# Designing a nanobody against an EthD domain-containing protein

The site on this target, an EthD domain-containing protein from Mycosphaerellales, poses a problem of mixed chemistry. Its largely helical surface sets aromatic rings and leucines among amides, acidic side chains and a loop arginine. A binder has to cover the greasy parts without stripping water from polar groups and leaving them unpartnered.

The target sequence is: MVYQFMVFAPRKAGITHEYFKQRYERHMQMIEGLCKGAEPLSHTRFYPIHDSNTDKPVLLAGEPGENDYSTIVLMEFQDEAAFQRFYQSLLTEEANDKILADEAGFWERKGMKAFAVESCKTWGS

The starting nanobody (VHH) is: QVQLVESGGGLVQAGGSLRLSCAASGSIRYFAKMGWYRQAPGKQRELVAAIYWEFFKIYADSVKGRFTLSRDNAKNTVYLQMNSLKPEDTAVYYCNVRYENKYWGQGTQVTVSS

Modelled complex:
């Protein structure tokens, strides 16, 4: 079965949601170039819709939190070994330096959560 | 503006255990990388163990199964539990953390006698 890994992250303080999204999409172009041969099956960024006046997520339910997420990421891998190879491919000194320096400009680690998950479907292919 | 305080080194007999600690002070929290390197006399510094992105742990092959890395976010501290120590583990151990910049500890001596 596929190995599924999710990340929930707020944006860095002092930037807009749109800037965060633009930076993350550019960041993914860098990742794609660095991880040749170790790519996940998929890497999907879900960006909660934000109110243009307040720059806060539009909640369909619930109350605003202290660490509202600017992204929810789902990654899919053939298996856990593929997950390990992907992250290992990003740990060369040069690659990792570039990745971590770029993340510091938009990614907030306080309040980030990451899970391995199981998925169950009712409808879909 | 980050200061690293390492502790827990010392002299231990082969087969013994030590626990290294590295506490980070200053304004930076939630480092993207925290870990340990070591350097034996006449050898190059090598990675021992690190945690990247809060979740991805790497261990040198020579220490897998014997060393365990952990972090305590409340104390901004990373730990290295070293079990089943061997004379080959004798080295100065350096804490390393990274946010935007890289920061290094002063080193703590670990000596494993036979």
């Amino acid at each position: 079965m596929v190995y599924q890994f999710m990340v929930f992250a707020p944006r860095k303080a002092g930037i807009t949601h749109e800037y965060f999204k633009q930076r993350y999409e550019r960041h993914m172009q860098m990742i794609e170039g660095l991880c040749k041969g170790a790519e996940p099956l998929s890497h999907t960024r879900f960006y909660p819709i934000h109110d243009s006046n307040t720059d806060k997520p539009v909640l369909l339910a619930g109350e605003p939190g202290e660490n509202d997420y600017s992204t929810i990421v789902l990654m899919e891998f053939q298996d856990e070994a593929a997950f390990q190879r992907f992250y290992q491919s990003l740990l060369t000194e040069e690659a990792n330096d570039k990745i971590l320096a770029d993340e510091a400009g938009f990614w907030e680690r306080k309040g980030m959560k990451a899970f391995a998950v199981e998925s169950c479907k009712t409808w879909g292919s | 503006q980050v200061q690293l305080v390492e502790s827990g080194g010392g002299l231990v007999q082969a087969g013994g255990s030590l626990r290294l600690s590295c506490a980070a002070s200053g304004s930076i929290r939630y480092f993207a990388k925290m870990g340990w390197y070591r350097q034996a006399p006449g050898k190059q510094r090598e990675l021992v163990a690190a945690i990247y992105w809060e979740f991805f742990k790497i261990y040198a092959d020579s220490v897998k199964g014997r060393f365990t890395l952990s972090r305590d976010n409340a104390k901004n501290t990373v730990y290295l539990q070293m079990n089943s120590l061997k004379p080959e583990d004798t080295a100065v151990y350096y804490c390393n953390v990274r946010y935007e910049n890289k920061y290094w500890g002063q080193g703590t001596q670990v000596t494993v006698s036979s």

All structures and binding effects here are computed, not measured. Residues are numbered sequentially along each chain, not by an antibody scheme. Each mutant is made from and compared with the reference, the best design up to that point.

## A32G + F56V

This mutant is predicted to bind worse than the starting design. In CDR2, binder Phe56 lies against target Gln84, Tyr87, Gln88 and Leu91, of which valine reaches only Tyr87. In CDR1, glycine gives up most of the alanine's contact with target Leu100 and Arg109. Both replacements remove nonpolar surface, so either could be responsible.

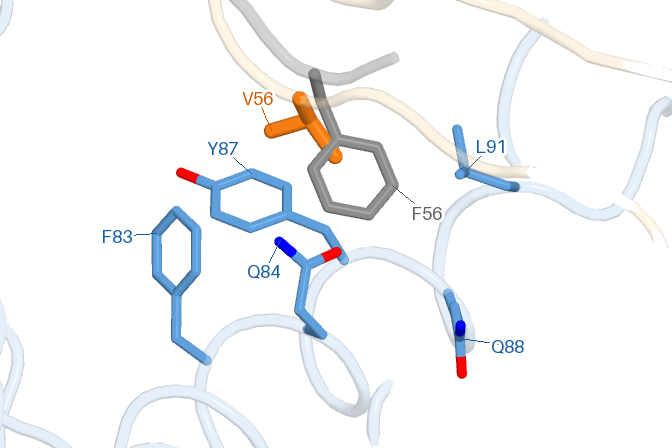
F56V beside target Phe83, Gln84, Tyr87, Gln88 and Leu91, with the old side chain gray, the new one orange and target residues blue. In every panel, a dashed line is a polar contact in that particular model; only those that persist from model to model count as bonds in the text.

## Y52S + I58Q

The predicted effect of this CDR2 pair is negative. Binder Tyr52 rests on target Leu91 and Asn96, whereas serine only grazes Leu91. Glutamine at 58 still meets that leucine, but with a more polar side chain. New links from binder Lys33 to target Asn96 and binder Glu100 to target Lys12 apparently do not compensate.

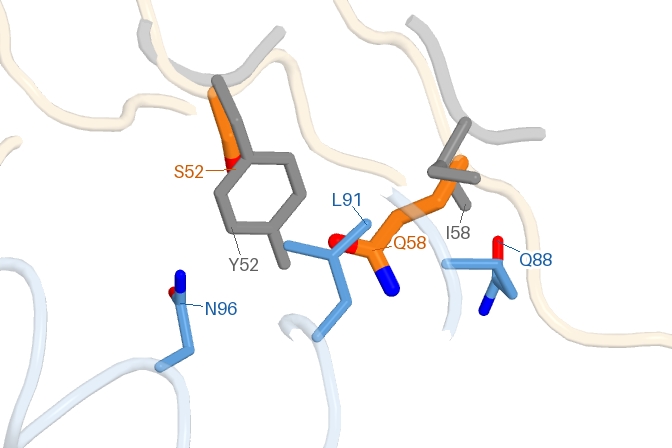
I58Q and Y52S near target Gln88, Leu91 and Asn96.

## Y30W + K102Y

Together these replacements are predicted to impair binding. Tryptophan at 30 touches target Arg109 and Lys110 just as tyrosine does. In CDR3, binder Lys102 trades salt bridges with target Glu93 and Asp97 for a tyrosine hydrogen bond to Asp97. Losing a positive charge beside these acids is a plausible cost.

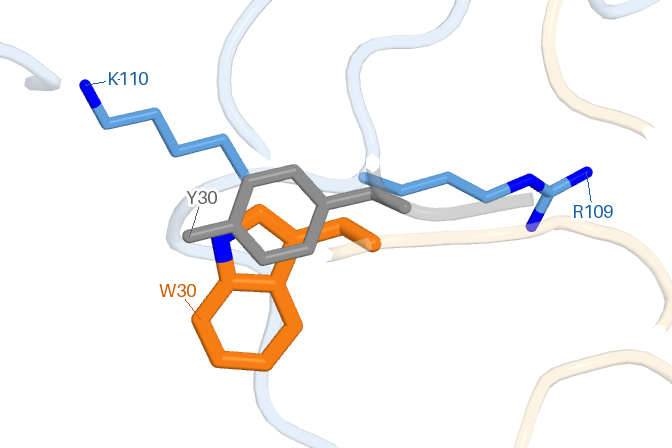
Y30W next to target Arg109 and Lys110.

## Y30D + A32V + F56Y

The combination is predicted to be harmful. Binder Asp30 exchanges the tyrosine's contact with target Arg109 and Lys110 for a backbone hydrogen bond to Arg109, while binder Val32 keeps the alanine's partners. Binder Tyr56 leaves target Gln88, reaches Phe83 and hydrogen-bonds to Gln84. These contacts do not clearly explain the loss or single out a replacement.

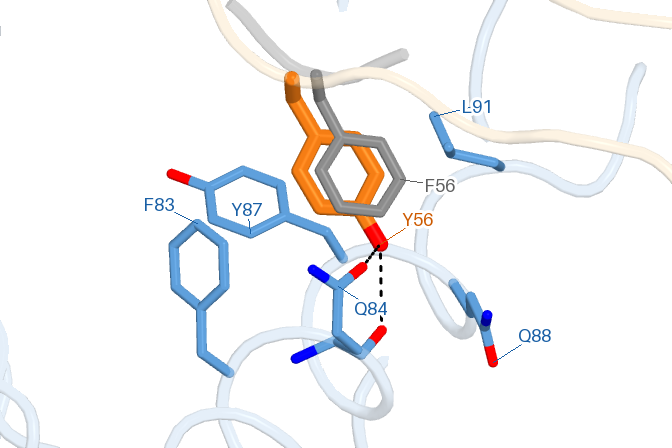
F56Y among target Phe83, Gln84, Tyr87, Gln88 and Leu91.

## F31D + F56V + K102Y

This mutant is predicted to bind much worse. Binder Phe31 hardly meets target Arg109, and aspartate forms a salt bridge there, but the nanobody shifts. Binder Val56 touches only target Phe83, binder Tyr102 cannot make the lysine's salt bridges, and binder Ala32 leaves target Leu100 and Arg109. The new charge pairing seems too little to offset these losses.

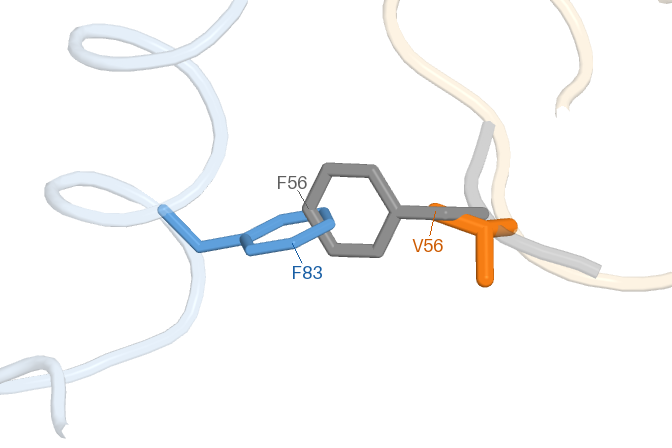
F56V near target Phe83, with the old binder laid onto the new pose.

## F31N + F55V + I58T

These replacements are predicted to destabilize the complex severely. Binder Phe55, in CDR2, sits among the rings of target Phe5, Phe83 and Tyr87, while valine finds no lasting contact. The pose moves, with binder Asn31 hydrogen-bonding to target Arg109 and binder Thr58 to target Gln88, in place of the isoleucine's contact with Leu91. Polar links appear to be a poor exchange for the lost hydrophobic burial.

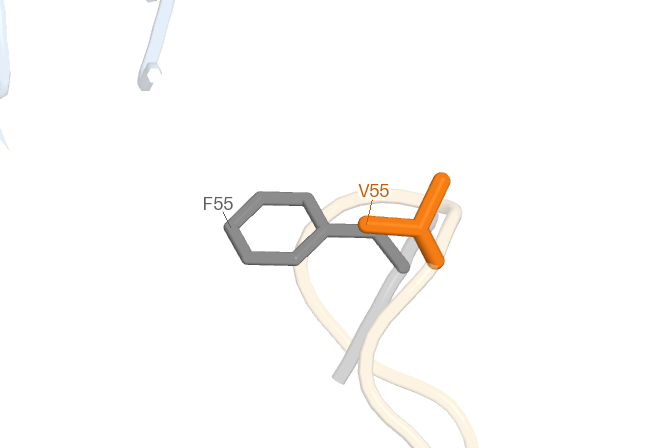
F55V, with the old binder laid onto the new pose.

## F55L + F56E + Y99N

The predicted effect is strongly negative. The mutant cannot be placed reliably on the target, so its contacts are unknown. In the reference, binder Tyr99 has no stable target partner, while both phenylalanines lie around target Tyr87. Removing their rings and bringing a charge to that nonpolar surface is the likelier cause.

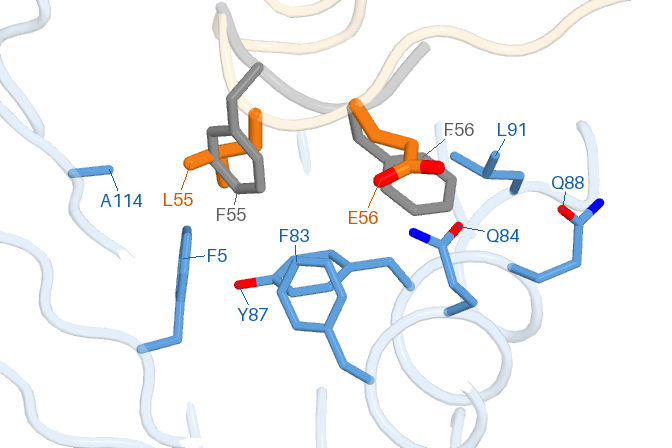
F56E and F55L laid onto the reference pose, near target Phe5, Phe83, Tyr87 and Leu91.

## A32K + E100P + K102R

This set is predicted to impair binding greatly. Binder Lys32 keeps target Leu100, leaves Arg109, and gains Trp107 and a salt bridge with Glu103. Binder Pro100 still touches target Ala104, and binder Arg102 retains the lysine's salt bridges. The contacts offer no clear explanation, though burying a lysine or constraining CDR3 with proline could be costly.

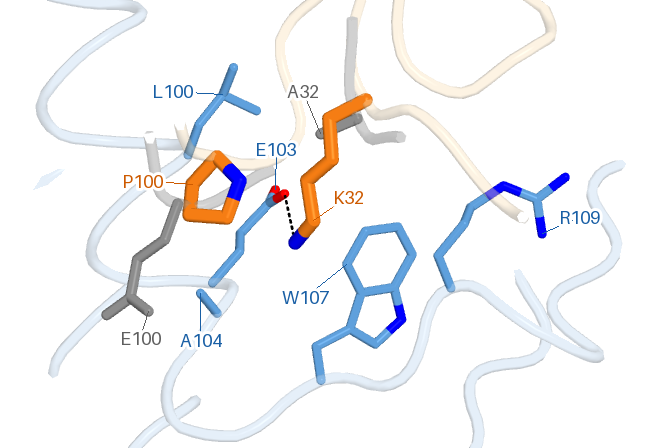
A32K and E100P with target Leu100, Glu103, Ala104, Trp107 and Arg109.

## W53Y + F56I + Y99G

This mutant is predicted to bind better and becomes the reference. The pose shifts, and binder Tyr53 keeps the tryptophan's contact with target Leu100 and hydrogen bond to Glu103 while trading Tyr87, Leu90 and Leu91 for Trp107 and Arg109. Binder Ile56 settles against target Phe83 and Tyr87, and position 99 stays out of steady contact.

Binder Lys33 now meets target Leu91 and hydrogen-bonds to Asn96, and the binder's framework Tyr37 bonds to the backbone of that leucine. The gain may come from this reseating as a whole, and all three replacements carry forward.

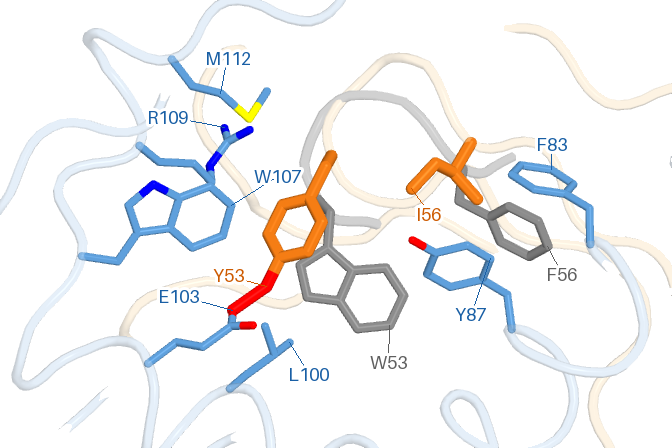
W53Y and F56I with target Phe83, Tyr87, Leu100, Glu103, Trp107 and Arg109.

## F31I + F55Y + R98L

Against the new reference, these replacements are predicted to be very harmful. No dependable pose emerges, so only the old contacts offer clues. Leucine cannot reproduce the salt bridge from binder Arg98 to target Asp97, and tyrosine at 55 adds a hydroxyl where the ring meets nonpolar target Phe5 and Ala114. Binder Phe31 has little contact to lose.

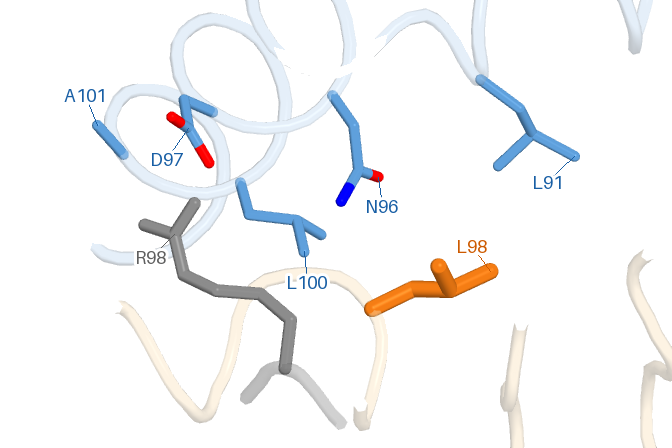
R98L near target Asn96, Asp97 and Leu100.

## A32V + Y53F + I58V

The predicted effect is positive, and all three replacements are kept. Binder Val32 offers target Leu100 and Arg109 a larger nonpolar group than alanine does. Binder Phe53 loses target Leu100 and the hydrogen bond to Glu103, but adds Met112 to Trp107 and Arg109. Binder Val58 holds target Tyr87, Gln88 and Leu91 while releasing Phe83 and Gln84. A snugger fit is possible, but the contacts do not establish the reason.

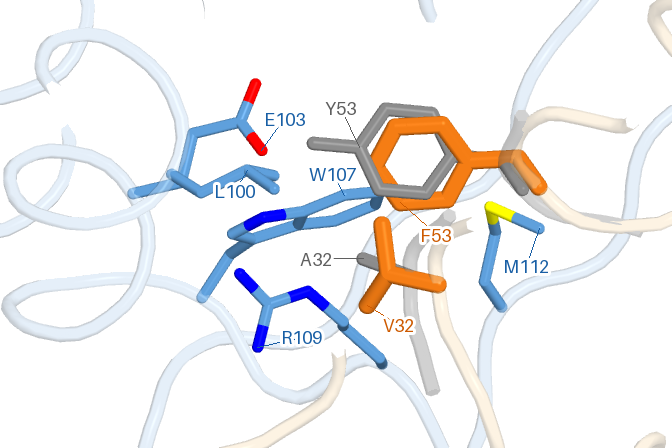
Y53F and A32V beside target Leu100, Glu103, Trp107, Arg109 and Met112.

## Y30D + F53Y

This pair is predicted to stabilize the complex and joins the reference. With its hydroxyl restored, binder Tyr53 hydrogen-bonds to target Glu103 and Trp107 while its ring stays against Trp107, Arg109 and Met112. Binder Tyr30 has no regular partner in this pose, whereas Asp30 bonds through its backbone to target Arg109. Binder Lys64 also gains a salt bridge with target Glu80. Adding polar links without sacrificing ring contact probably helps, though neither replacement is tested alone.

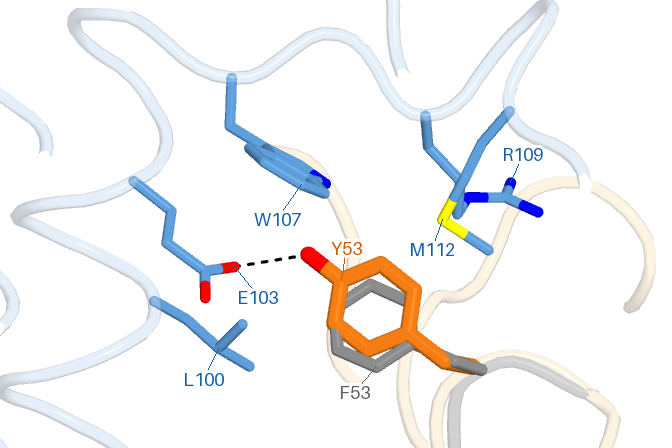
F53Y among target Glu103, Trp107, Arg109 and Met112.

## V32I + E54G

The mutant is predicted to bind worse. Isoleucine at 32 reaches the same target residues as valine, Leu100 and Arg109. Glycine removes the salt bridge from binder Glu54 to target Arg109 and may loosen CDR2, where neighboring Tyr53 loses its hydrogen bond to target Trp107. Crowding by isoleucine cannot be excluded.

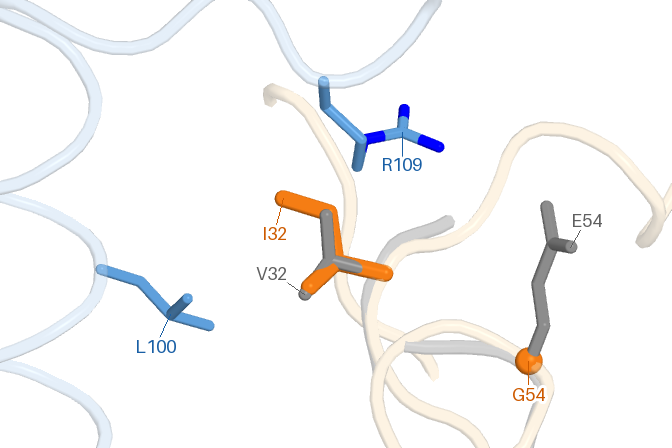
V32I and E54G next to target Leu100 and Arg109.

## Y52S + F55E + K57R

These CDR2 replacements are predicted to impair binding sharply. Binder Tyr52 spans target Tyr87, Leu91 and Leu100 and hydrogen-bonds to Asn96, but serine retains only Leu91. Glutamate at 55 abandons target Phe5 and Ala114, which offer nothing to a carboxylate. The backbone bond from binder position 57 moves from target Gln84 to Gln88. Loss of the rings probably dominates.

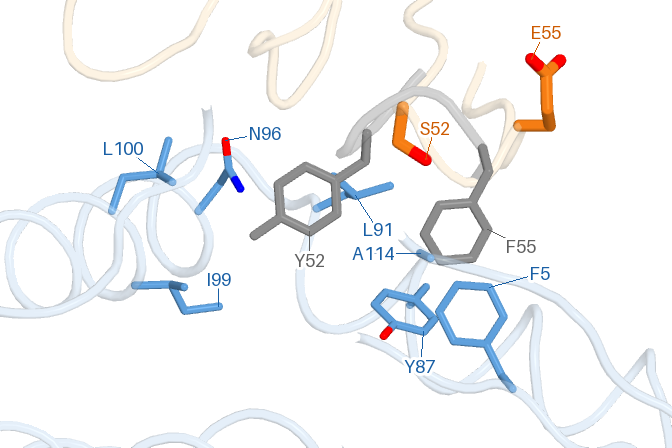
Y52S and F55E with target Phe5, Tyr87, Leu91, Asn96, Leu100 and Ala114.

## I56V + Y59S

Here the predicted effect is negative. Binder Val56 still touches target Phe83 and Tyr87, and binder Ser59 preserves the backbone hydrogen bonds to target Gln84 and Gln88, so the direct contacts explain little. The cost may be indirect, since hydrogen bonds from binder Tyr52 to target Asn96 and binder Tyr53 to target Trp107 disappear.

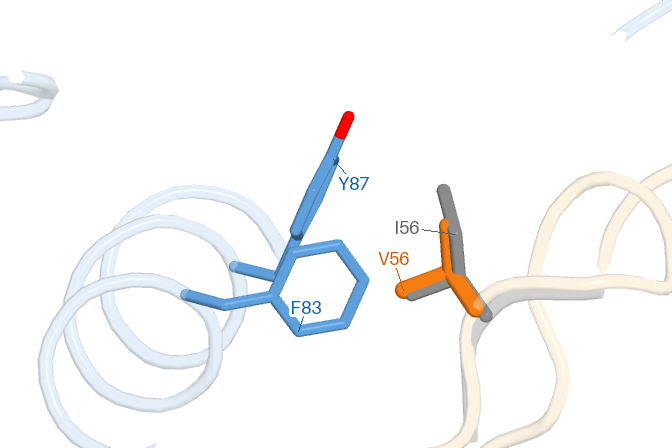
I56V against target Phe83 and Tyr87.

## F31I + Y52F + R98K

This combination is predicted to destabilize the complex. Phenylalanine at 52 keeps the tyrosine's nonpolar partners but cannot hydrogen-bond to target Asn96. Binder Lys98 bonds to that asparagine and preserves the salt bridge with target Asp97, while binder position 31 goes from marginal contact to none that lasts. The missing hydroxyl may matter, as may the lost bond from binder Tyr53 to target Trp107.

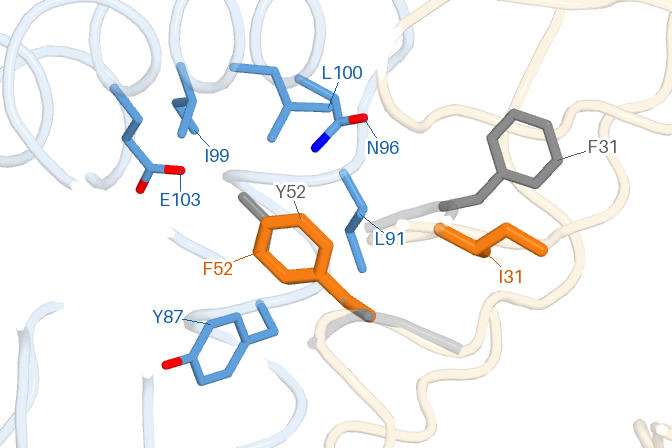
Y52F and F31I with target Tyr87, Leu91, Asn96 and Leu100.

## Y53V + F55K

The pair is predicted to be harmful. Valine at 53 retains only target Met112, giving up Glu103, Trp107 and Arg109. Lysine at 55 makes no settled contact in place of the ring against target Phe5 and Ala114. Valine is presumably too short for its site, and lysine too polar for its own.

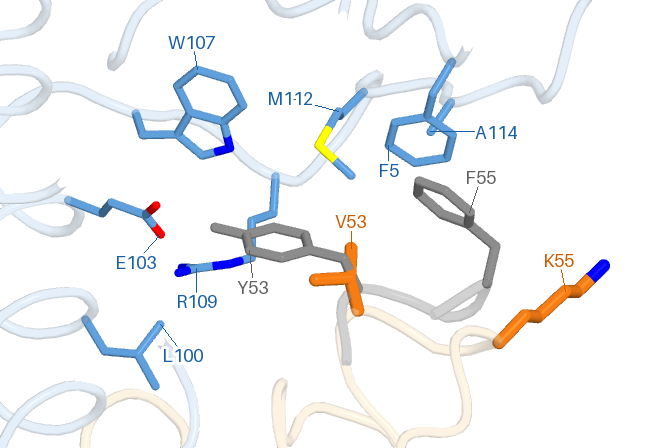
Y53V and F55K near target Phe5, Glu103, Trp107, Met112 and Ala114.

## Y53W + R98P

This mutant is predicted to bind far worse. Tryptophan at 53 covers the same residues as tyrosine but lacks its hydrogen bonds to target Glu103 and Trp107. Proline at 98 stays against target Leu100, loses the salt bridge with Asp97 and may distort CDR3. Binder Tyr52 also parts from target Leu91 and Asn96, suggesting that the disturbance spreads.

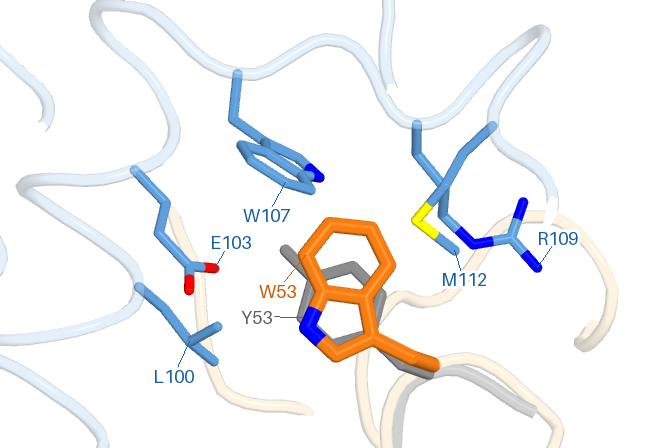
Y53W among target Glu103, Trp107, Arg109 and Met112.

## R29L + Y52V + R98K

The predicted effect is large and negative. Valine at 52 loses all the tyrosine's target partners: Tyr87, Leu91, Asn96 and Leu100. In CDR1, leucine at 29 lacks the arginine's backbone bond to target Arg109. Binder Lys98 touches target Leu100 but this time forms no salt bridge with Asp97. A gap left by the ring could compound these polar losses.

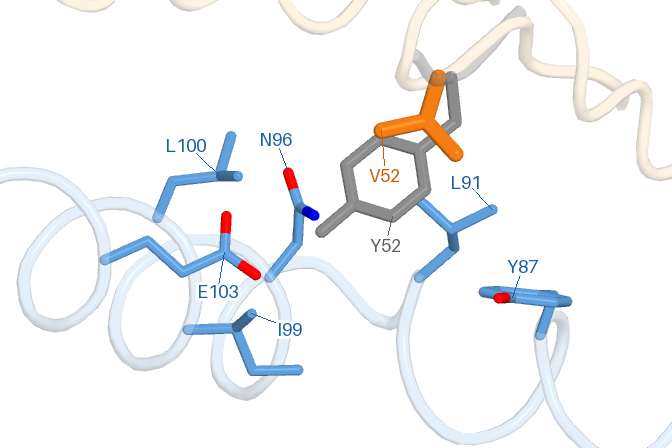
Y52V beside target Tyr87, Leu91, Asn96 and Leu100.

## Y30D + A32V + W53Y + F56I + I58V + Y99G

The best design overall carries these replacements and is predicted to bind far better than the starting nanobody, with a confidently modelled interface.

Its sequence is: QVQLVESGGGLVQAGGSLRLSCAASGSIRDFVKMGWYRQAPGKQRELVAAIYYEFIKVYADSVKGRFTLSRDNAKNTVYLQMNSLKPEDTAVYYCNVRGENKYWGQGTQVTVSS

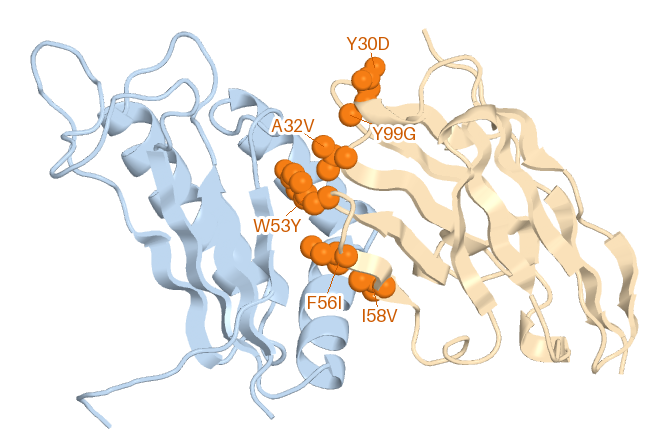
The whole final complex, with the target pale blue, the binder pale orange and side chains that differ from the start as orange spheres.

## What this target wants from a binder

The predictions favor an interface centered on CDR2, although every mutant combines replacements, so preferences at single positions are inferences. Tyrosine suits binder positions 52 and 53, where nonpolar surface adjoins polar groups. The first covers target Tyr87, Leu91 and Leu100 while bonding to Asn96, and the second lies against target Arg109 and Met112 while bonding to Glu103 and Trp107. Phenylalanine is favored at 55, facing target Phe5 and Ala114. Branched aliphatic side chains complete the fit, with binder Ile56 and Val58 along the helix bearing target Tyr87, and binder Val32 against target Leu100.

Around this core, the predictions favor complementary charges: binder Arg98 and Lys102 at target Asp97, and binder Glu54 at target Arg109. The binder's framework takes part too, with Arg45 and Lys64 pairing with target Glu93 and Glu80, respectively.

The predictions argue against small or charged substitutes for the rings at binder positions 52, 53 and 55, against removing salt bridges, and against proline at 98 or 100 in CDR3. A new hydrogen bond or charge pair does not guarantee a predicted gain, especially when nonpolar contact is lost with it. Context also matters: Y30D and A32V appear in an unfavorable mutant of the starting design and again in favorable ones after the pose shifts, so a replacement is worth retesting when its surroundings change.